# Exploring a nanobody interface, mutant by mutant

The target is an Smr domain-containing protein from Anaerolineaceae.

Target sequence: MPKKQFTRELPKMNIEAGMPSLAEAIVRMNQFINTAQHSGMRVIKIIHGYGSSGVGGRLRSGLRQELAKRKQSGKIKDFIPGERFGVHEETLLYLHQYTQLKVDPDFSMNNPGITVILLH

Starting nanobody, numbered sequentially along the chain: QVQLQESGGGLVQAGGSLRLSCAASGRTSGIVIMGWFRQAPGTEREFVAAIDTIDGSTYYADSVKGRFTISIDKAKNTVYLQMNSLKPEDTAVYYCAAVREPSRDKLKMYWGQGTQVTVSS

Predicted structure:
């Protein structure tokens, strides 16, 4: 159920579909990032889960570790954990530059099963 | 490069009101968001309110909605936080924050020194 009349979901990929290994999940995520960059997308969202099948689990932790490496090497601008995606310091920094963030249905929903990725 | 100067803090009785001000000076061109955070002793700093200085969008923490109002005087580069119906749990140091975007690849967040708000029962 949408939270507002005007929601517009960010481009997204469900990385956890098919219960991949962490290594396969990283490949899927990196392919999605590359495709998004070549298509001129500036922000994307991945779904990796957080429940008992993936709670605090290998996908969430491992994918965010890979994203930290890509941020550090300049391959992405930044990423925002879903639980910090909203009116938090981490998101506030980007709200003006990335206006599409505030209209995504996960905005301010404290959803640890997703991560938002900011592209250059 | 950006200095943020808070004012308006103090001691107030529960149910009362205060108005905080935060004036930005220095390299203020490119400030796109201004807002307020607060921190009580032994807690993490928490978001209170923010305003996008370009489009006027406002954002509030759930704990202050309906009681606090953020506004801006763009000519003075000053943001205000009107705090009504104050409660003892609003007691904290209130920090002004600003996001400056001089170019697409240069974003920086600036912080004020904080102003104490104490709400007595």
């Amino acid at each position: 159920m949408p939270k507002k009349q005007f929601t517009r979901e960010l481009p997204k990929m469900n990385i956890e579909a098919g219960m991949p290994s962490l290594a396969e999940a990283i490949v899927r995520m990196n392919q999605f990032i590359n495709t998004a960059q070549h298509s001129g997308m500036r922000v994307i969202k991945i779904i990796h889960g957080y429940g008992s099948s993936g709670v605090g689990g290998r996908l969430r932790s491992g994918l965010r570790q890979e994203l930290a490496k890509r941020k550090q090497s300049g391959k992405i601008k930044d990423f925002i954990p879903g639980e910090r995606f909203g009116v938090h310091e981490e998101t506030l920094l980007y709200l003006h530059q990335y206006t599409q963030l505030k209209v995504d249905p996960d905005f301010s929903m404290n959803n640890p099963g997703i991560t938002v990725i900011l592209l250059h | 490069q950006v200095q943020l100067q808070e004012s308006g803090g103090g001691l107030v009785q529960a149910g009362g009101s205060l108005r905080l001000s935060c004036a930005a000076s220095g390299r203020t061109s490119g400030i796109v968001i201004m807002g307020w955070f607060r921190q009580a002793p032994g807690t993490e700093r928490e978001f209170v309110a923010a305003i996008d200085t370009i489009d006027g969008s406002t954002y509030y923490a759930d704990s202050v909605k309906g009681r606090f109002t953020i506004s801006i005087d763009k000519a003075k580069n000053t943001v205000y936080l009107q705090m009504n119906s104050l409660k003892p749990e609003d007691t904290a140091v209130y920090y002004c924050a600003a996001v400056r975007e001089p170019s697409r690849d240069k974003l920086k967040m600036y912080w004020g020194q904080g102003t104490q708000v104490t709400v007595s029962s």

All structures and binding outcomes here are computed predictions; none has been measured.

## Mutant 1

What happens when the starting nanobody, the first baseline, takes D52->E in CDR2 and L107->P in CDR3?

Result: Computed binding goes up. Binder D52 hydrogen-bonds to target H96, whereas the longer E52 forms a salt bridge with target K102, a plausible source of the gain. P107 keeps the leucine's contacts with target L93 and Y94, while binder I33 shifts from target L92 and H96 to L95. Both substitutions enter the baseline.

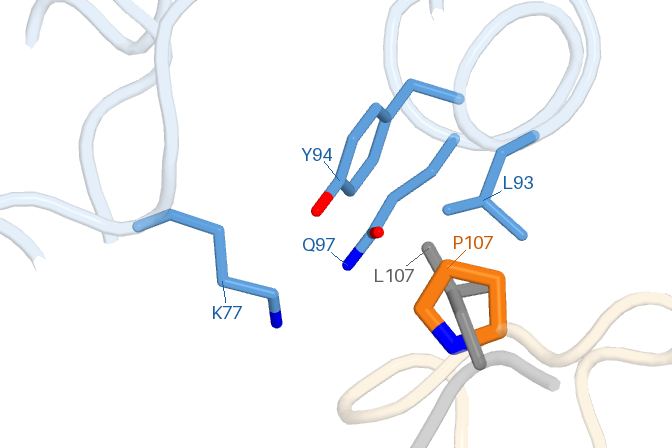
L107->P beside target L93 and Y94, with the old side chain gray, the new one orange and target residues blue. Dashes in these pictures mark polar contacts in a single prediction; the description keeps to bonds found in a majority of the models.

## Mutant 2

How does CDR1 respond to V32->T and I33->Y?

Result: The calculation strongly disfavors the pair. T32 meets target H96 as valine does, and Y33 spreads beyond target L95 to L92 and H96. However, binder F47 loses target L92 and binder Y59 loses target L95. The bulky ring may be displacing its neighbors, so touching more residues need not mean fitting better.

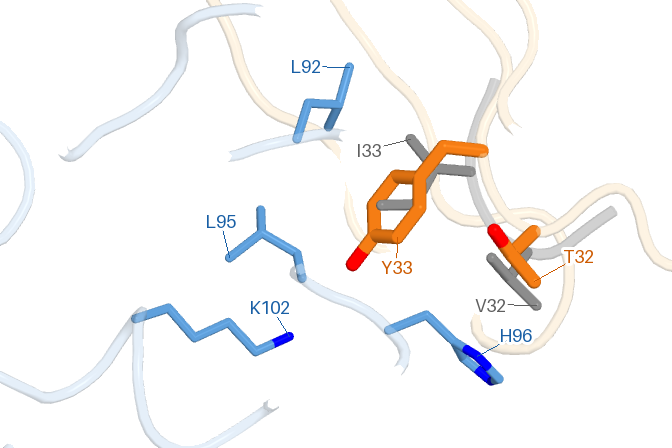
I33->Y and V32->T near target L92, L95 and H96.

## Mutant 3

What follows from Y59->R in CDR2 with E101->N in CDR3?

Result: Computed binding goes down. Binder Y59 rests against target V87 and L95; arginine gives up L95 and brings a positive charge close to target K102, which probably repels it. The shorter N101 only grazes target H96 and Q97, losing the glutamate's hydrogen bond to the Q97 backbone. Either change could contribute.

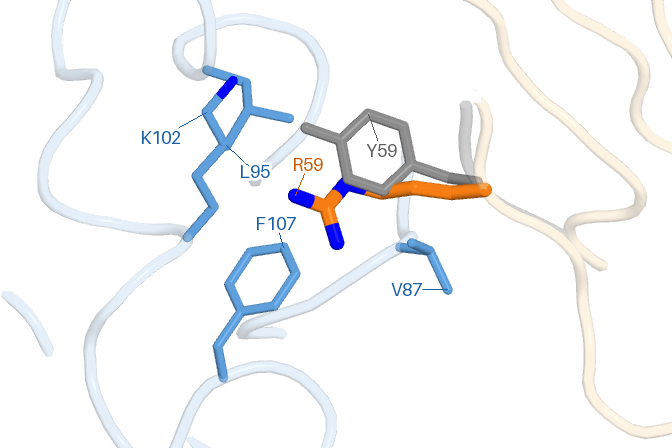
Y59->R among target V87, L95 and K102.

## Mutant 4

What do Y59->F in CDR2 and R104->W in CDR3 do together?

Result: Computed binding holds about level, and the baseline stays. F59 retains target V87 and L95 and adds target F107, suggesting that the ring matters more than the hydroxyl. W104 has no lasting contact. It loses the arginine's backbone hydrogen bond to target Q97 but also removes a like charge near target R42, and these effects may cancel.

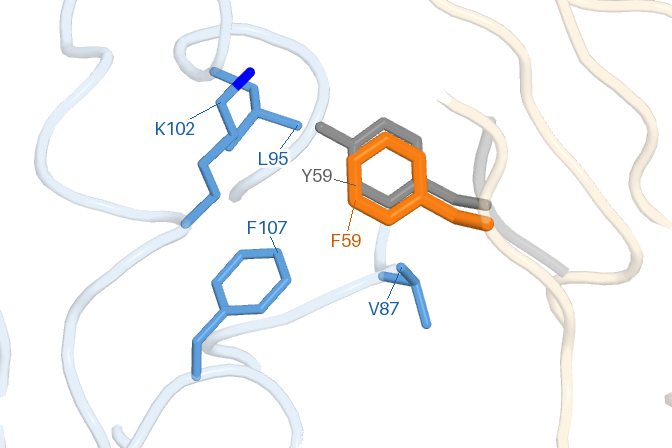
Y59->F with target V87, L95 and F107.

## Mutant 5

How does the design fare with I54->Y and D55->S in CDR2, plus E101->Q and K106->D in CDR3?

Result: The calculation favors this mutant. Binder K106 sits at the edge of target K77, positive beside positive, while D106 forms a salt bridge with it. That is the likeliest explanation, though it is not tested alone. Q101 keeps target H96 but releases Q97, and binder D105 loses its backbone hydrogen bond to target K77. Position 54 still just brushes target H96, and S55 drops a faint contact with target K102. All four substitutions join the baseline.

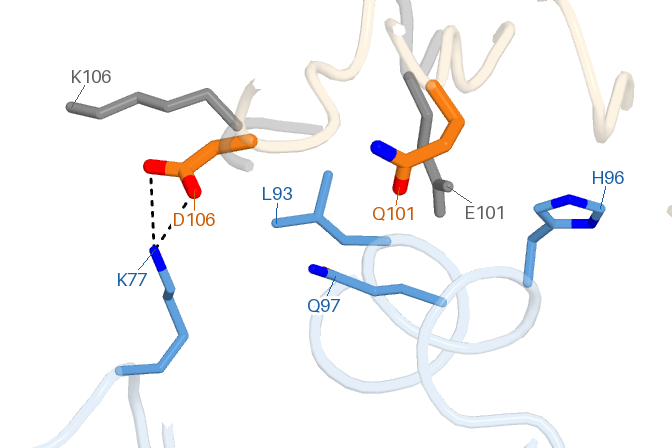
E101->Q and K106->D near target K77, H96 and Q97.

## Mutant 6

What comes of I33->V in CDR1, Y54->L in CDR2, and V99->I and P107->D in CDR3?

Result: Computed binding drops sharply, and the nanobody cannot be placed reliably. In the baseline, binder I33 touches target L95, V99 touches target L93, and P107 covers target L93 and Y94. A charged aspartate against that nonpolar surface is one suspect among the four changes.

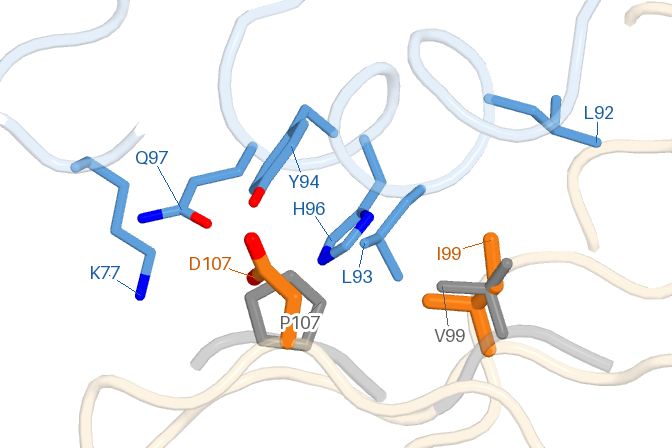
P107->D and V99->I near target L93 and Y94.

## Mutant 7

What is the effect of glutamates in CDR2 and CDR3, through Y59->E and D106->E?

Result: This pair is disfavored by the calculation. E106 preserves the salt bridge with target K77, which points toward position 59. There, glutamate keeps target V87 but loses L95, and probably covers this hydrophobic patch less well than a ring. Binder I33 also slips from target L95 to L92.

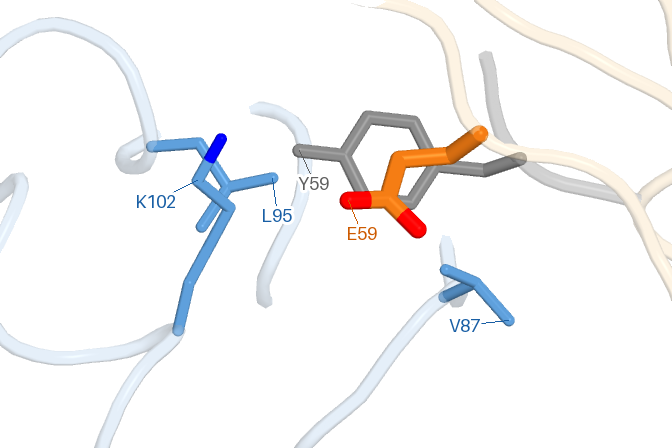
Y59->E beside target V87, L95 and K102.

## Mutant 8

Where do V32->I and I33->T, both in CDR1, take the design?

Result: Computed binding falls steeply, leaving no trustworthy model of the complex. Isoleucine adds bulk where binder V32 meets target H96, and threonine puts a smaller, polar group where binder I33 meets target L95. Either could spoil the fit.

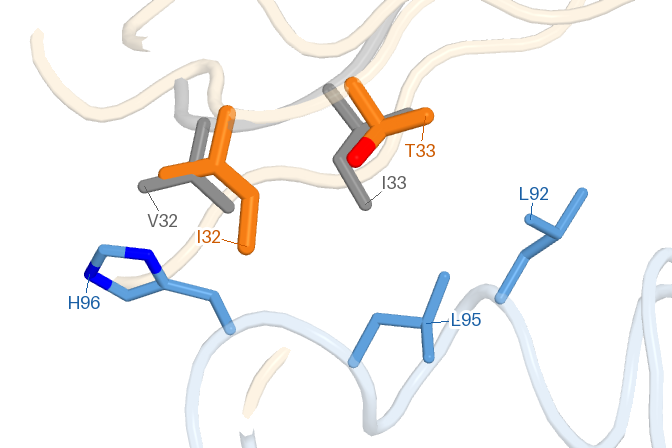
V32->I and I33->T near target L95 and H96.

## Mutant 9

What if V32->I in CDR1 accompanies E52->D in CDR2 and V99->N and D106->E in CDR3?

Result: The mutant is heavily disfavored by the calculation, and its position on the target is uncertain. Asparagine would put a polar amide where binder V99 meets target L93, and the shorter D52 may not reach target K102. E106 keeps its salt bridge in mutant 7, so it is a less likely cause.

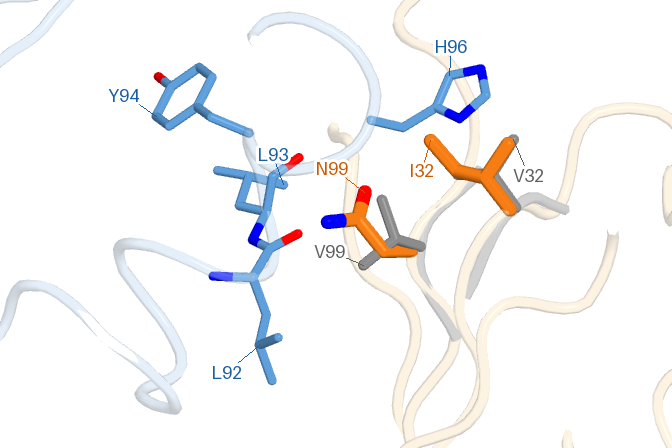
V99->N and V32->I near target L93 and H96, with the mutant laid onto the baseline's pose.

## Mutant 10

What changes with G30->S in CDR1 and S55->D, S57->T and T58->I in CDR2?

Result: Computed binding is essentially unchanged, so the baseline stands. None of the four original residues holds a stable contact. Afterward, binder D55 and T57 only skim target K102, while S30 and I58 remain out of contact. These peripheral positions appear tolerant.

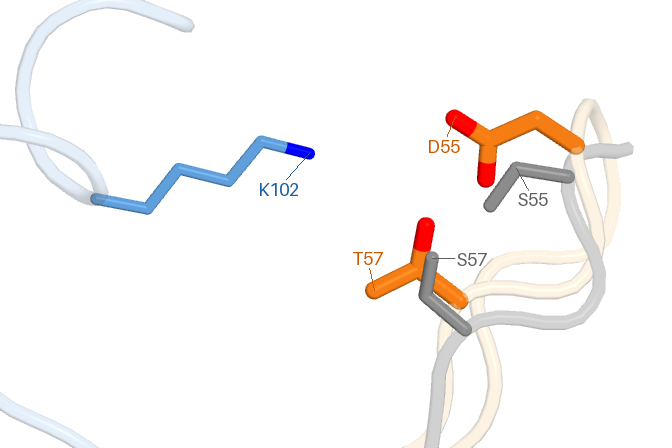
S57->T and S55->D near target K102.

## Mutant 11

How does Y54->R in CDR2 combine with Q101->E, D106->G and P107->Y in CDR3?

Result: Computed binding goes far down, with no dependable placement. Glycine cannot make the salt bridge from binder position 106 to target K77, and tyrosine may be too large for the proline's place against target L93 and Y94. Binder E101 appears in earlier baselines, making it a weaker suspect.

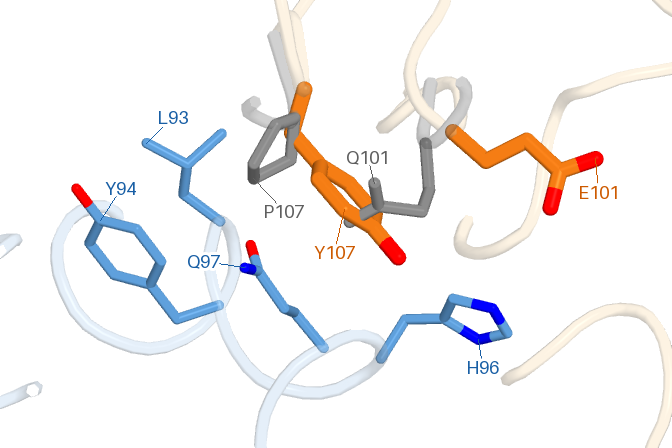
P107->Y and Q101->E near target L93, Y94, H96 and Q97.

## Mutant 12

What do A50->D and Y59->L do to CDR2?

Result: The calculation disfavors them by a wide margin and settles on no convincing arrangement. Binder A50 lies just beside target L92, where an aspartate could be costly to bury. Leucine also removes the ring that spans target V87 and L95.

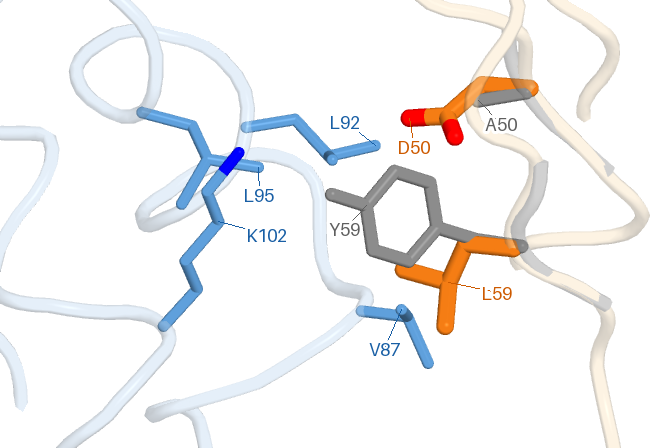
Y59->L and A50->D near target V87, L92 and L95, with the mutant laid onto the baseline's pose.

## Mutant 13

What results from E52->S and Y59->W in CDR2, with V99->L and D106->G in CDR3?

Result: Computed binding suffers a large drop, and the binding mode is unresolved. The mutant lacks both acids that pair with target K102 and K77. It also enlarges the side chains facing target V87, L95 and L93, so lost attraction and crowding cannot be separated.

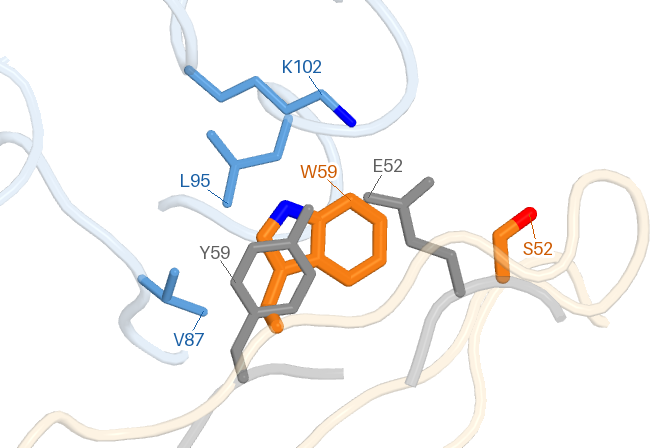
Y59->W and E52->S near target V87, L95 and K102.

## Mutant 14

How do E52->Y, Y54->N and Y59->L in CDR2 work with Q101->K in CDR3?

Result: Computed binding declines. Y52 trades the salt bridge to target K102 for contact with target L95, which binder L59 and I33 both lose. N54 no longer grazes target H96, and K101 moves from H96 to target Q97. L59 still reaches target V87 here, hinting that A50->D contributes to the larger loss in mutant 12.

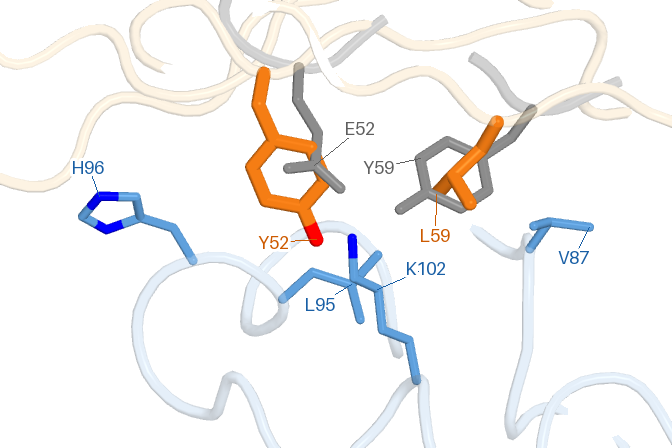
Y59->L and E52->Y among target V87, L95, H96 and K102.

## Mutant 15

What happens with I33->P in CDR1, E52->D in CDR2, and V99->P and D106->F in CDR3?

Result: This combination is strongly disfavored by the calculation, which yields no reliable complex. Phenylalanine cannot replace the acid paired with target K77, and D52 may fall short of target K102. The prolines could also distort the binder backbone facing target L95 and L93.

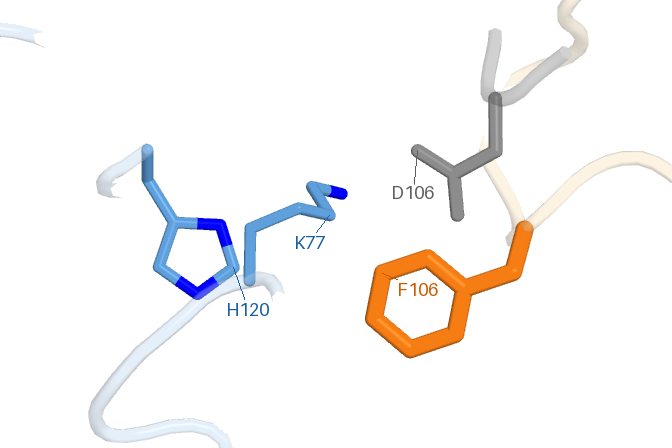
D106->F near target K77 and H120, with the mutant laid onto the baseline's pose.

## Mutant 16

What does I33->E in CDR1 do alongside V99->P, Q101->F and K108->N in CDR3?

Result: Computed binding goes down sharply, and the nanobody docks elsewhere. E33 leaves target L95 and hydrogen-bonds to target S21 and the backbone of L22 and A23. P99 and F101 leave target L93 and H96 to gather around target L22. N108, replacing a lysine that brushes target L93, hydrogen-bonds to target Q65 and E66. The new contacts apparently do not compensate for the abandoned surface.

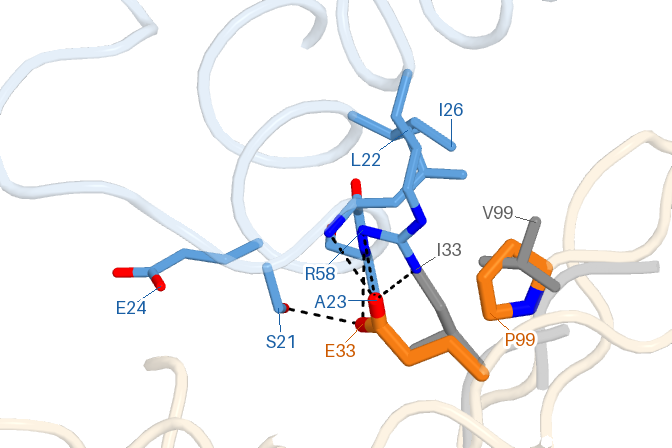
I33->E and V99->P near target S21, L22 and A23, with the baseline nanobody laid onto the new pose.

## What this target wants

Mutant 5 is the best design overall, carrying D52->E, I54->Y, D55->S, E101->Q, K106->D and L107->P. Its computed binding is far above the start's, and its interface is predicted with confidence.

Final sequence: QVQLQESGGGLVQAGGSLRLSCAASGRTSGIVIMGWFRQAPGTEREFVAAIETYSGSTYYADSVKGRFTISIDKAKNTVYLQMNSLKPEDTAVYYCAAVRQPSRDDPKMYWGQGTQVTVSS

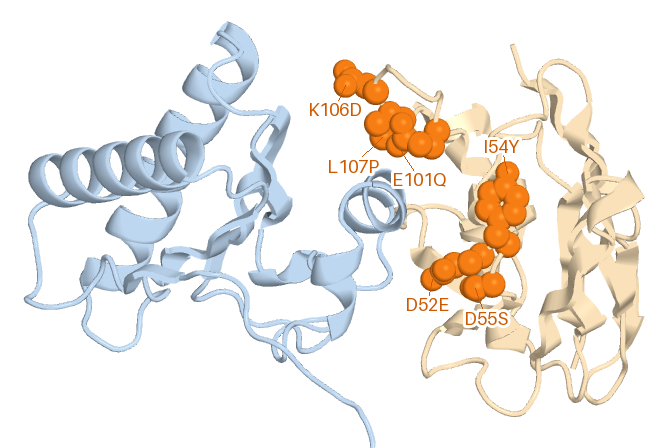
The final complex, with the target pale blue, the binder pale orange and side chains that differ from the start as orange spheres.

The predictions favor close nonpolar coverage of the target's helical surface from E89 to H96 and its neighboring loop residue V87. Binder framework residues F37, F47 and W111, together with M109, cover target V87, E89, L92 and L93. Binder V32 and Q101 meet target H96, I33 meets L95, and the compact V99 and P107 meet L93, with P107 also reaching Y94. At binder position 59, tyrosine or phenylalanine spans target V87 and L95.

Around this core, the favored designs pair acids with the target's lysines: binder E52 with K102, and binder D106 with K77. Binder positions 30, 55, 57 and 58 seem to allow more freedom.

The calculations argue against losing those acids, removing the ring at binder position 59, or putting charge against the hydrophobic patch. Every mutant that changes binder I33 or V99 is strongly disfavored by the calculation. Although each carries other substitutions too, the predictions favor keeping both residues.